# Design review: a nanobody against ribosomal protein S17

Target, ribosomal protein S17 from Pseudogymnoascus: MSAPQSRVINAVVLTAGLMQKTVKVRIGGQKWNKHVRKYFNYPQTVLVHDPRSSLRAGDIIEISSGWRVSKSVRHVVSRIIAPFGEPIEARPSVMTEVERLEERRLKKEAKQLRRAKIGTEEKIEENA

Starting nanobody: QVKLEESGGGSVQTGGSLRLTCAASGRTLSNYLMGWFRQAPGKEREFVSGILGDGESLGYADSVKGRFTISRDNAKNTVDLQMNSLKPEDTAIYYCAAVDYSYYYSYYPGPVYWGQGTQVTVSS

In silico complex, binder last:
């Protein structure tokens, strides 16, 4: 059986509030060096989607891979592990996976309705 | 298991400088995220600055940017906050915080540790 919970990664928030609904985080990592035959620490910085702006600098958070928002934003916050200041209760709640999926579904439906409405209006204008 | 002790607080006049030091005991904190927070009377505790184990800064609150500098000395197991050009609005209790981010690197960070705080008072 594969490791079912291993797709989440812990991270520290480096900057928040500079970009709309996006934070910069640090994740840990290791890189094999073939010459010395050792693993070395190789921390990485990634951008993470924060749909309700729930995160603050210094927070320890869980992030999920596989949630593409843009070319450069491919992770999303899943929960706050340790808030580094403002308590969790004083913040916008972290959007759950179910809520994120529902938001996408609603946006898709609204887009389809707008396209259908535009097509109908064009036919009416042509016949007028 | 980790004990944090702040020092260097006190009273200064506007424009003065202070240097806060957070000393840790019980463990070497070279793999910890360390930070400074402050709480003014009647206000919520706010983030001031933070620093990773490799010395990378987590930035600064807008209200202190350009005036405060965070640094760490892993040999001494300390984190410093150099505070220049102090203003009356910098008056607060300053807290050191530490978290072992690398303890359960991918899955399970350790607890957040807090110091007891040190008072900084800036008079006009």
């Amino acid at each position: 059986m594969s490791a079912p919970q291993s797709r989440v990664i812990n991270a520290v928030v480096l900057t928040a509030g500079l970009m709309q609904k996006t934070v910069k985080v640090r994740i840990g990592g290791q890189k094999w060096n073939k010459h010395v035959r050792k693993y070395f620490n190789y921390p990485q910085t990634v951008l993470v989607h924060d749909p309700r702006s729930s995160l603050r600098a210094g927070d320890i958070i869980e992030i999920s891979s596989g949630w593409r928002v843009s070319k450069s934003v491919r992770h999303v916050v899943s929960r706050i592990i340790a808030p580094f200041g403002e308590p969790i209760e004083a913040r916008p709640s972290v959007m759950t996976e179910v809520e994120r999926l529902e938001e996408r579904r609603l946006k898709k439906e609204a887009k389809q309705l707008r396209r259908a409405k535009i097509g109908t209006e064009e036919k009416i204008e042509e016949n007028a | 298991q980790v004990k944090l002790e702040e020092s260097g607080g006190g009273s200064v006049q506007t424009g003065g400088s202070l240097r806060l030091t957070c000393a840790a005991s019980g463990r070497t904190l070279s793999n910890y995220l360390m930070g400074w927070f402050r709480q003014a009377p009647g206000k919520e505790r706010e983030f001031v600055s933070g620093i990773l184990g490799d010395g990378e800064s987590l930035g600064y609150a807008d209200s202190v940017k350009g005036r405060f500098t965070i640094s760490r000395d892993n040999a001494k197991n300390t984190v410093d906050l150099q505070m220049n050009s102090l203003k009356p609005e910098d008056t607060a209790i300053y807290y050191c915080a530490a978290v072992d981010y690398s303890y359960y690197y991918s899955y399970y960070p350790g607890p957040v540790y807090w110091g007891q705080g040190t008072q900084v008072t800036v008079s006009s």

The site spans target strands bearing Leu14, Arg26, Ile60 and Ile81, and loops bearing Gly28 and Phe84. The binder's Leu33, Phe37, Phe47 and Ala97 gather around target Phe84, while Asp54 and Glu56 in CDR2 form salt bridges with target Arg26.

Residues belong to the binder unless assigned to the target, and numbering is sequential along each chain, without an antibody scheme. All structures and binding effects here are computed and would need confirming by experiment.

1. D54N produces far weaker predicted binding than the starting design. Asp54 pairs with target Arg26, and with asparagine there the nanobody has no reliable modelled placement. Asparagine is similar in size but neutral, which suggests that the charge matters.

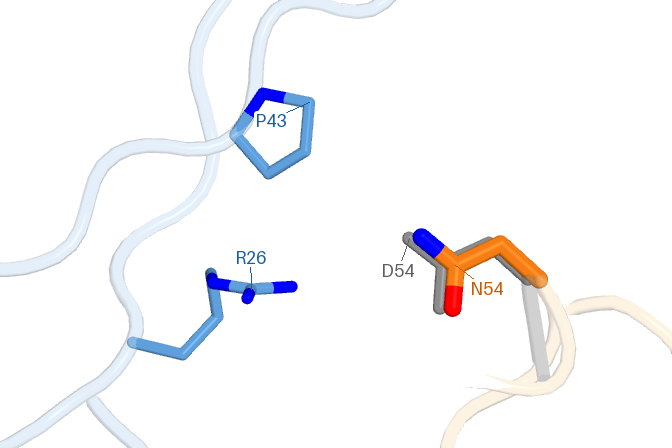
D54N overlaid on the earlier pose, with the old side chain gray, the new one orange, and target Arg26 and Pro43 blue. In every panel, a dashed line is a polar contact in that particular model; the text follows the consensus of the predictions, so the two can differ.

2. With Y105R, predicted affinity increases, and this candidate becomes the current lead. Tyr105 in CDR3 rests against target Gly28 and hydrogen-bonds to its backbone, whereas arginine finds no lasting partner. These contacts do not explain the gain.

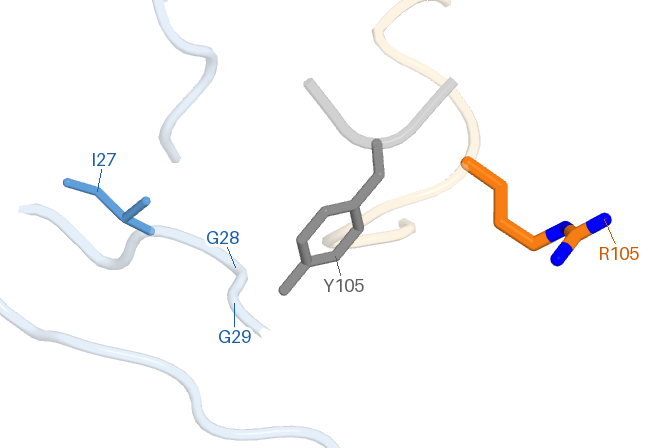
Y105R beside target Ile27, Gly28 and Gly29.

3. Together, L52M, E56Q, G59E and V99S are expected to weaken the complex greatly. In the current lead, Leu52 and Glu56 touch target Leu14, Glu56 pairs with target Arg26, and Val99 meets target Phe84; Gly59 has no stable contact. The candidate lacks a dependable pose, and no single change can be blamed.

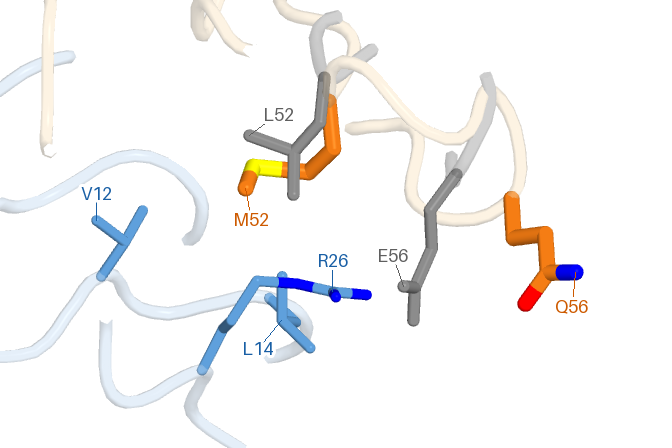
L52M and E56Q near target Val12, Leu14 and Arg26.

4. G59L amounts to a large predicted setback. Although Gly59 in CDR2 holds no steady contact, leucine leaves the binding arrangement unresolved. Its side chain may be too bulky for this position.

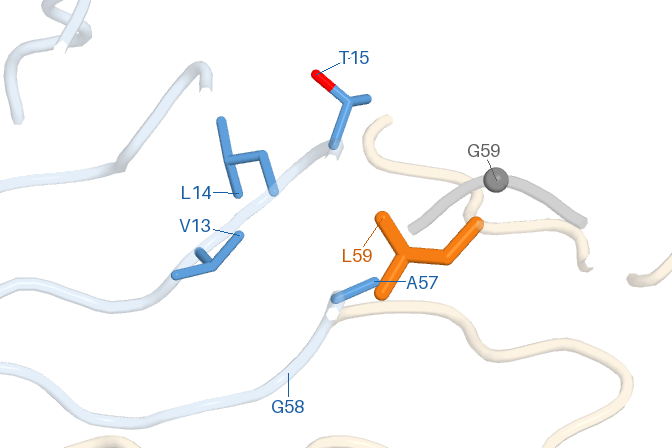
G59L overlaid on the earlier pose, near target Leu14, Thr15 and Ala57.

5. The candidate with L33V, E56I, Y103F and Y107R is predicted to be a much worse binder. It shortens Leu33 against target Gly58 and Phe84, and removes both the Glu56 charge and the Tyr103 hydroxyl, two polar partners for target Arg26. Tyr107 has only glancing contacts to lose. No clear pose emerges, and the effects cannot be separated.

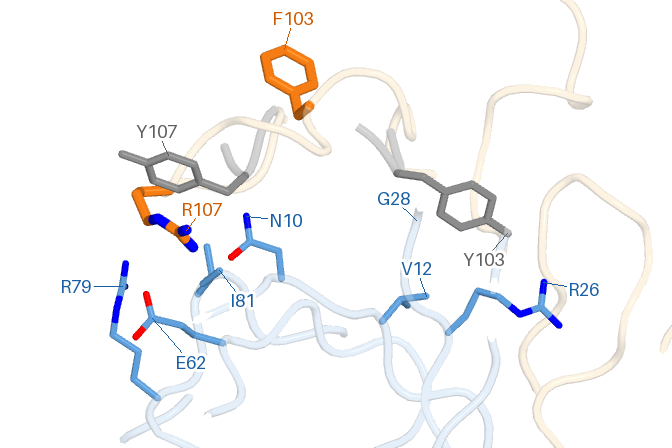
Y103F and Y107R overlaid on the earlier pose, near target Asn10, Arg26, Arg79 and Ile81.

6. The L33I, E56R, Y103F and Y107F substitutions sharply reduce computed affinity. The same contacts are at stake, again with no trustworthy pose. Three changes are conservative, but Arg56 replaces a salt-bridge partner of target Arg26 with a like charge, so repulsion may contribute.

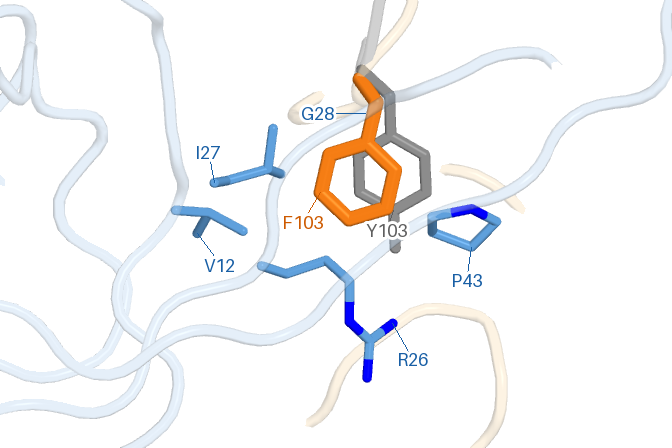
Y103F overlaid on the earlier pose, near target Arg26, Gly28 and Pro43.

7. Combining L52M, D54K, L58F and Y107L produces far weaker predicted binding. Both leucines lying against target Leu14 change, as does the lightly engaged Tyr107, and no settled pose results. Reversing the Asp54 charge beside target Arg26 is a plausible cause given D54N, though it is not isolated here.

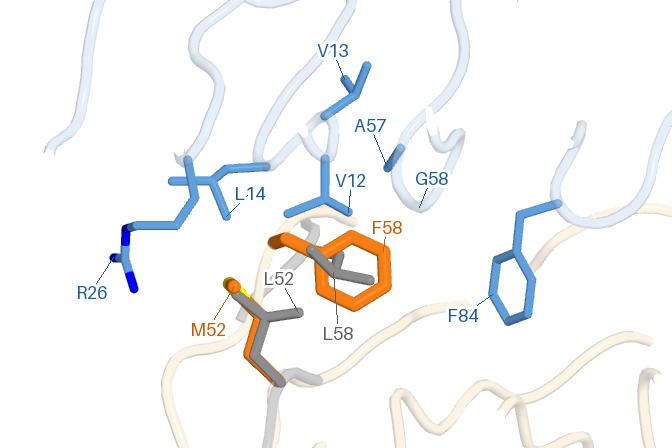
L58F and L52M overlaid on the earlier pose, near target Val12, Leu14 and Ala57.

8. With Y104V, modelled affinity falls below that of the current lead. Tyr104 in CDR3 lies across target Gly28, Gly29, Gln30 and Asn41, hydrogen-bonding to the last. Valine only grazes target Gln30, the nanobody shifts, and Pro109 leaves target Ile60. A short nonpolar side chain seems unable to span this surface.

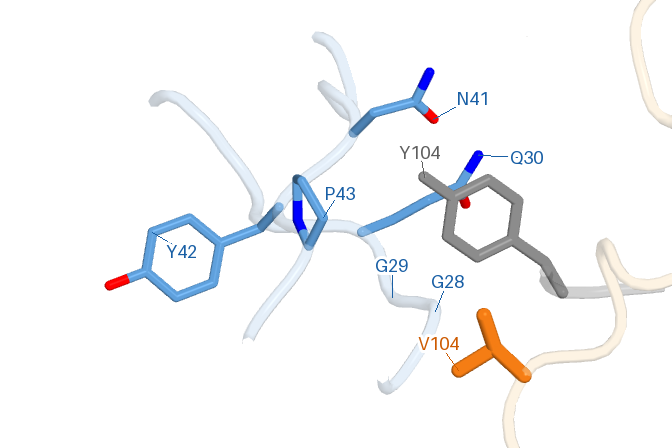
Y104V beside target Gly28, Gly29, Gln30 and Asn41.

9. V99R is expected to strengthen the complex, and it joins Y105R in the current lead. Val99 in CDR3 touches only target Phe84. Arginine keeps that contact, reaches target Ile60 and Ala82, and hydrogen-bonds to the target backbone at Gly58, Ala82 and Pro83. Its long stem and hydrogen-donating tip probably suit this mix of nonpolar side chains and carbonyls, outweighing the lost contact between Tyr103 and target Gly28.

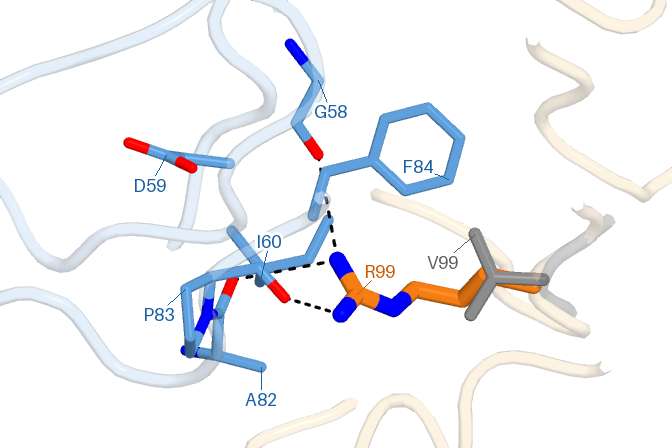
V99R among target Gly58, Ile60, Ala82, Pro83 and Phe84.

10. The set E56T, D100K, S106P and V112L is a predicted improvement, and all four enter the current lead. Thr56 gives up the salt bridge to target Arg26, and Pro106 loses a backbone hydrogen bond to target Asn10. Lys100 brushes target Ile60 where aspartate had no steady partner, while Leu112, like valine, meets target Phe84. Elsewhere, Arg105 gains a hydrogen bond to target Asn10 and Tyr103 reaches target Ile27, but Arg99 loses its bond to target Ala82 and its contact with target Phe84. The credit belongs to the group.

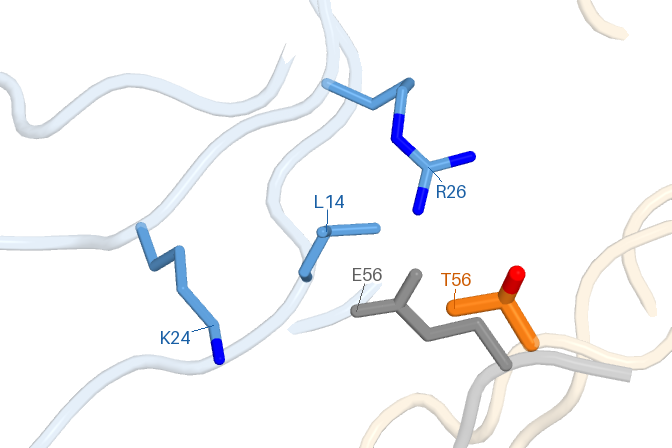
E56T beside target Leu14, Lys24 and Arg26.

11. L33V, T56I, Y101H and Y107F make what is predicted to be a much worse binder. Leu33, Tyr101 and Tyr107 all cover target Ile60, and none of their replacements does. His101 only skims target Val12, Phe107 moves from target Ile81 to Asn10, and Ile56 loses threonine's faint contacts. The pose shifts, separating Leu58 from target Leu14. Uncovering this hydrophobic surface may explain the loss.

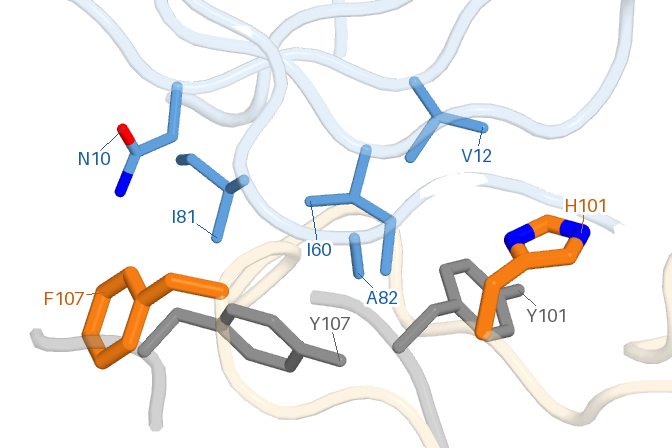
Y107F and Y101H near target Asn10, Val12, Ile60 and Ile81.

12. The R99W substitution reduces computed affinity. Tryptophan retains contact with target Ile60 and Ala82 and adds packing against target Pro83 and Phe84, but lacks arginine's hydrogen bond to the target Pro83 backbone. As with valine, packing alone appears less useful here than also reaching a carbonyl.

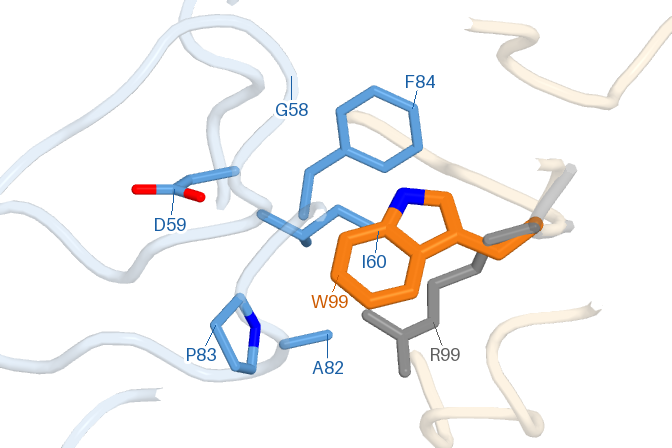
R99W among target Ile60, Ala82, Pro83 and Phe84.

13. G59T leaves predicted binding about the same and is not kept. Glycine now just grazes target Leu14; threonine forms a backbone-to-backbone hydrogen bond with it and touches target Thr15, while Leu58 gains target Ala57. Threonine seems to fit where the larger leucine did not in an earlier lead, yet the added contacts bring no clear benefit.

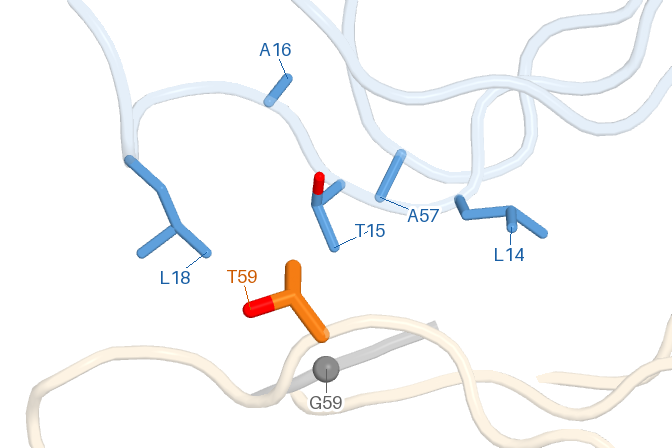
G59T beside target Leu14, Thr15 and Ala57.

14. With Y103I, modelled affinity roughly matches the current lead, which stays. Isoleucine loses target Val12 and Pro43 but preserves packing along target Arg26 to Gly28 and the main-chain hydrogen bond to that glycine. Tyr104 and Arg105 release target Asn10 as Tyr107 reaches it, and Leu52 picks up target Val12. The exchanges may balance out.

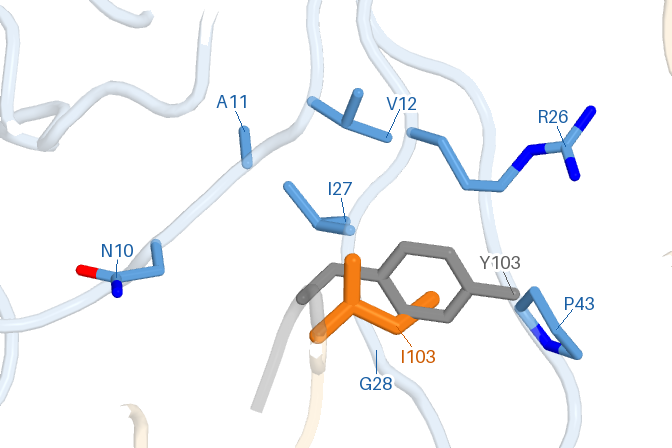
Y103I beside target Val12, Arg26, Ile27 and Gly28.

15. S57Y, Y101H, R105Y and L112F are together expected to weaken the complex. His101 has only a faint hold on target Val12 and Ile60, where tyrosine packs. Tyr105 touches target Asn10 but loses arginine's hydrogen bond there and its salt bridge to target Glu62. Positions 57 and 112 keep their contacts, while Leu52 leaves target Leu14. Any of these losses could contribute.

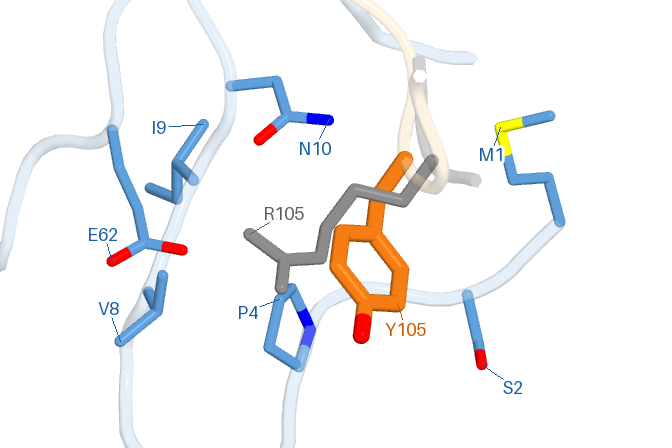
R105Y with target Pro4, Val8, Asn10 and Glu62.

16. R105Y alone is a roughly neutral change by prediction and is not adopted. Tyrosine merely brushes target Asn10, giving up arginine's bonds to target Asn10 and Glu62. Those bonds therefore seem to add little, which points to the other changes, or their combination, in candidate 15. Arginine's earlier advantage apparently depends on the surrounding sequence.

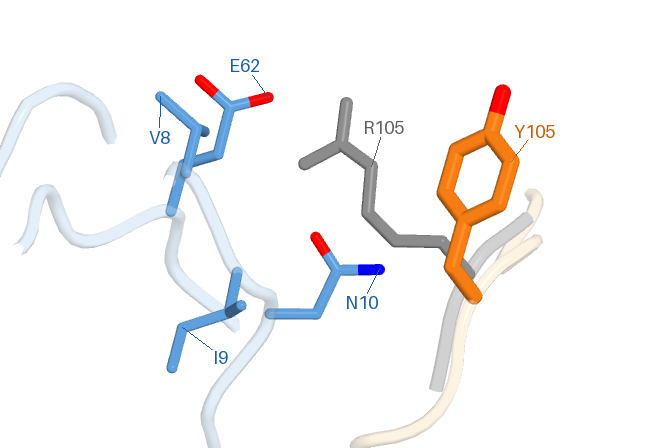
R105Y beside target Val8, Ile9, Asn10 and Glu62.

The best design is candidate 10, carrying E56T, V99R, D100K, Y105R, S106P and V112L. It is predicted to bind far better than the start, with a confidently modelled interface.

Final sequence: QVKLEESGGGSVQTGGSLRLTCAASGRTLSNYLMGWFRQAPGKEREFVSGILGDGTSLGYADSVKGRFTISRDNAKNTVDLQMNSLKPEDTAIYYCAARKYSYYRPYYPGPLYWGQGTQVTVSS

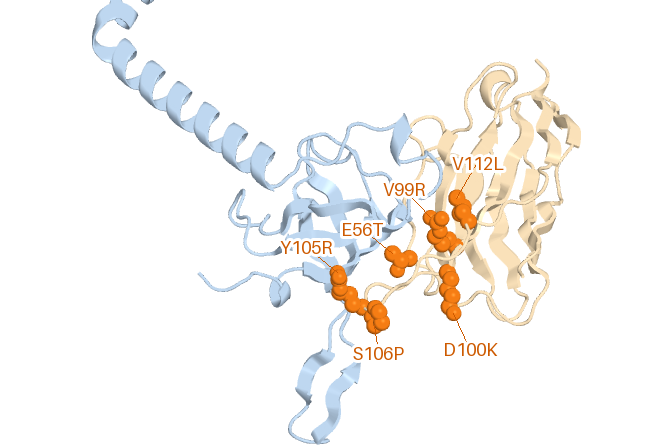
The final complex, with the target pale blue, the binder pale orange, and side chains that differ from the start as orange spheres.

The predictions favor a binder that covers the target's hydrophobic surface. Leu33, Phe37, Phe47, Ala97 and Leu112 surround target Phe84; Leu52 and Leu58 cover target Leu14; and Tyr101, Tyr107 and Pro109 spread over target Val12, Ile60 and Ile81. Single changes give the firmest guidance: an acid at 54 for target Arg26, arginine at 99 to reach the target backbone near Pro83, and a large side chain such as tyrosine at 104 over target Gly28 and Gly29.

There is more latitude at 103 (tyrosine or isoleucine) and, in the final sequence, at 105 (arginine or tyrosine). The acid at 56 can go, at least alongside the changes that accompany E56T. The predictions argue against neutralizing 54, putting leucine at 59 or tryptophan at 99, and shrinking 104. Histidine at 101 is also suspect, though it appears only in combinations.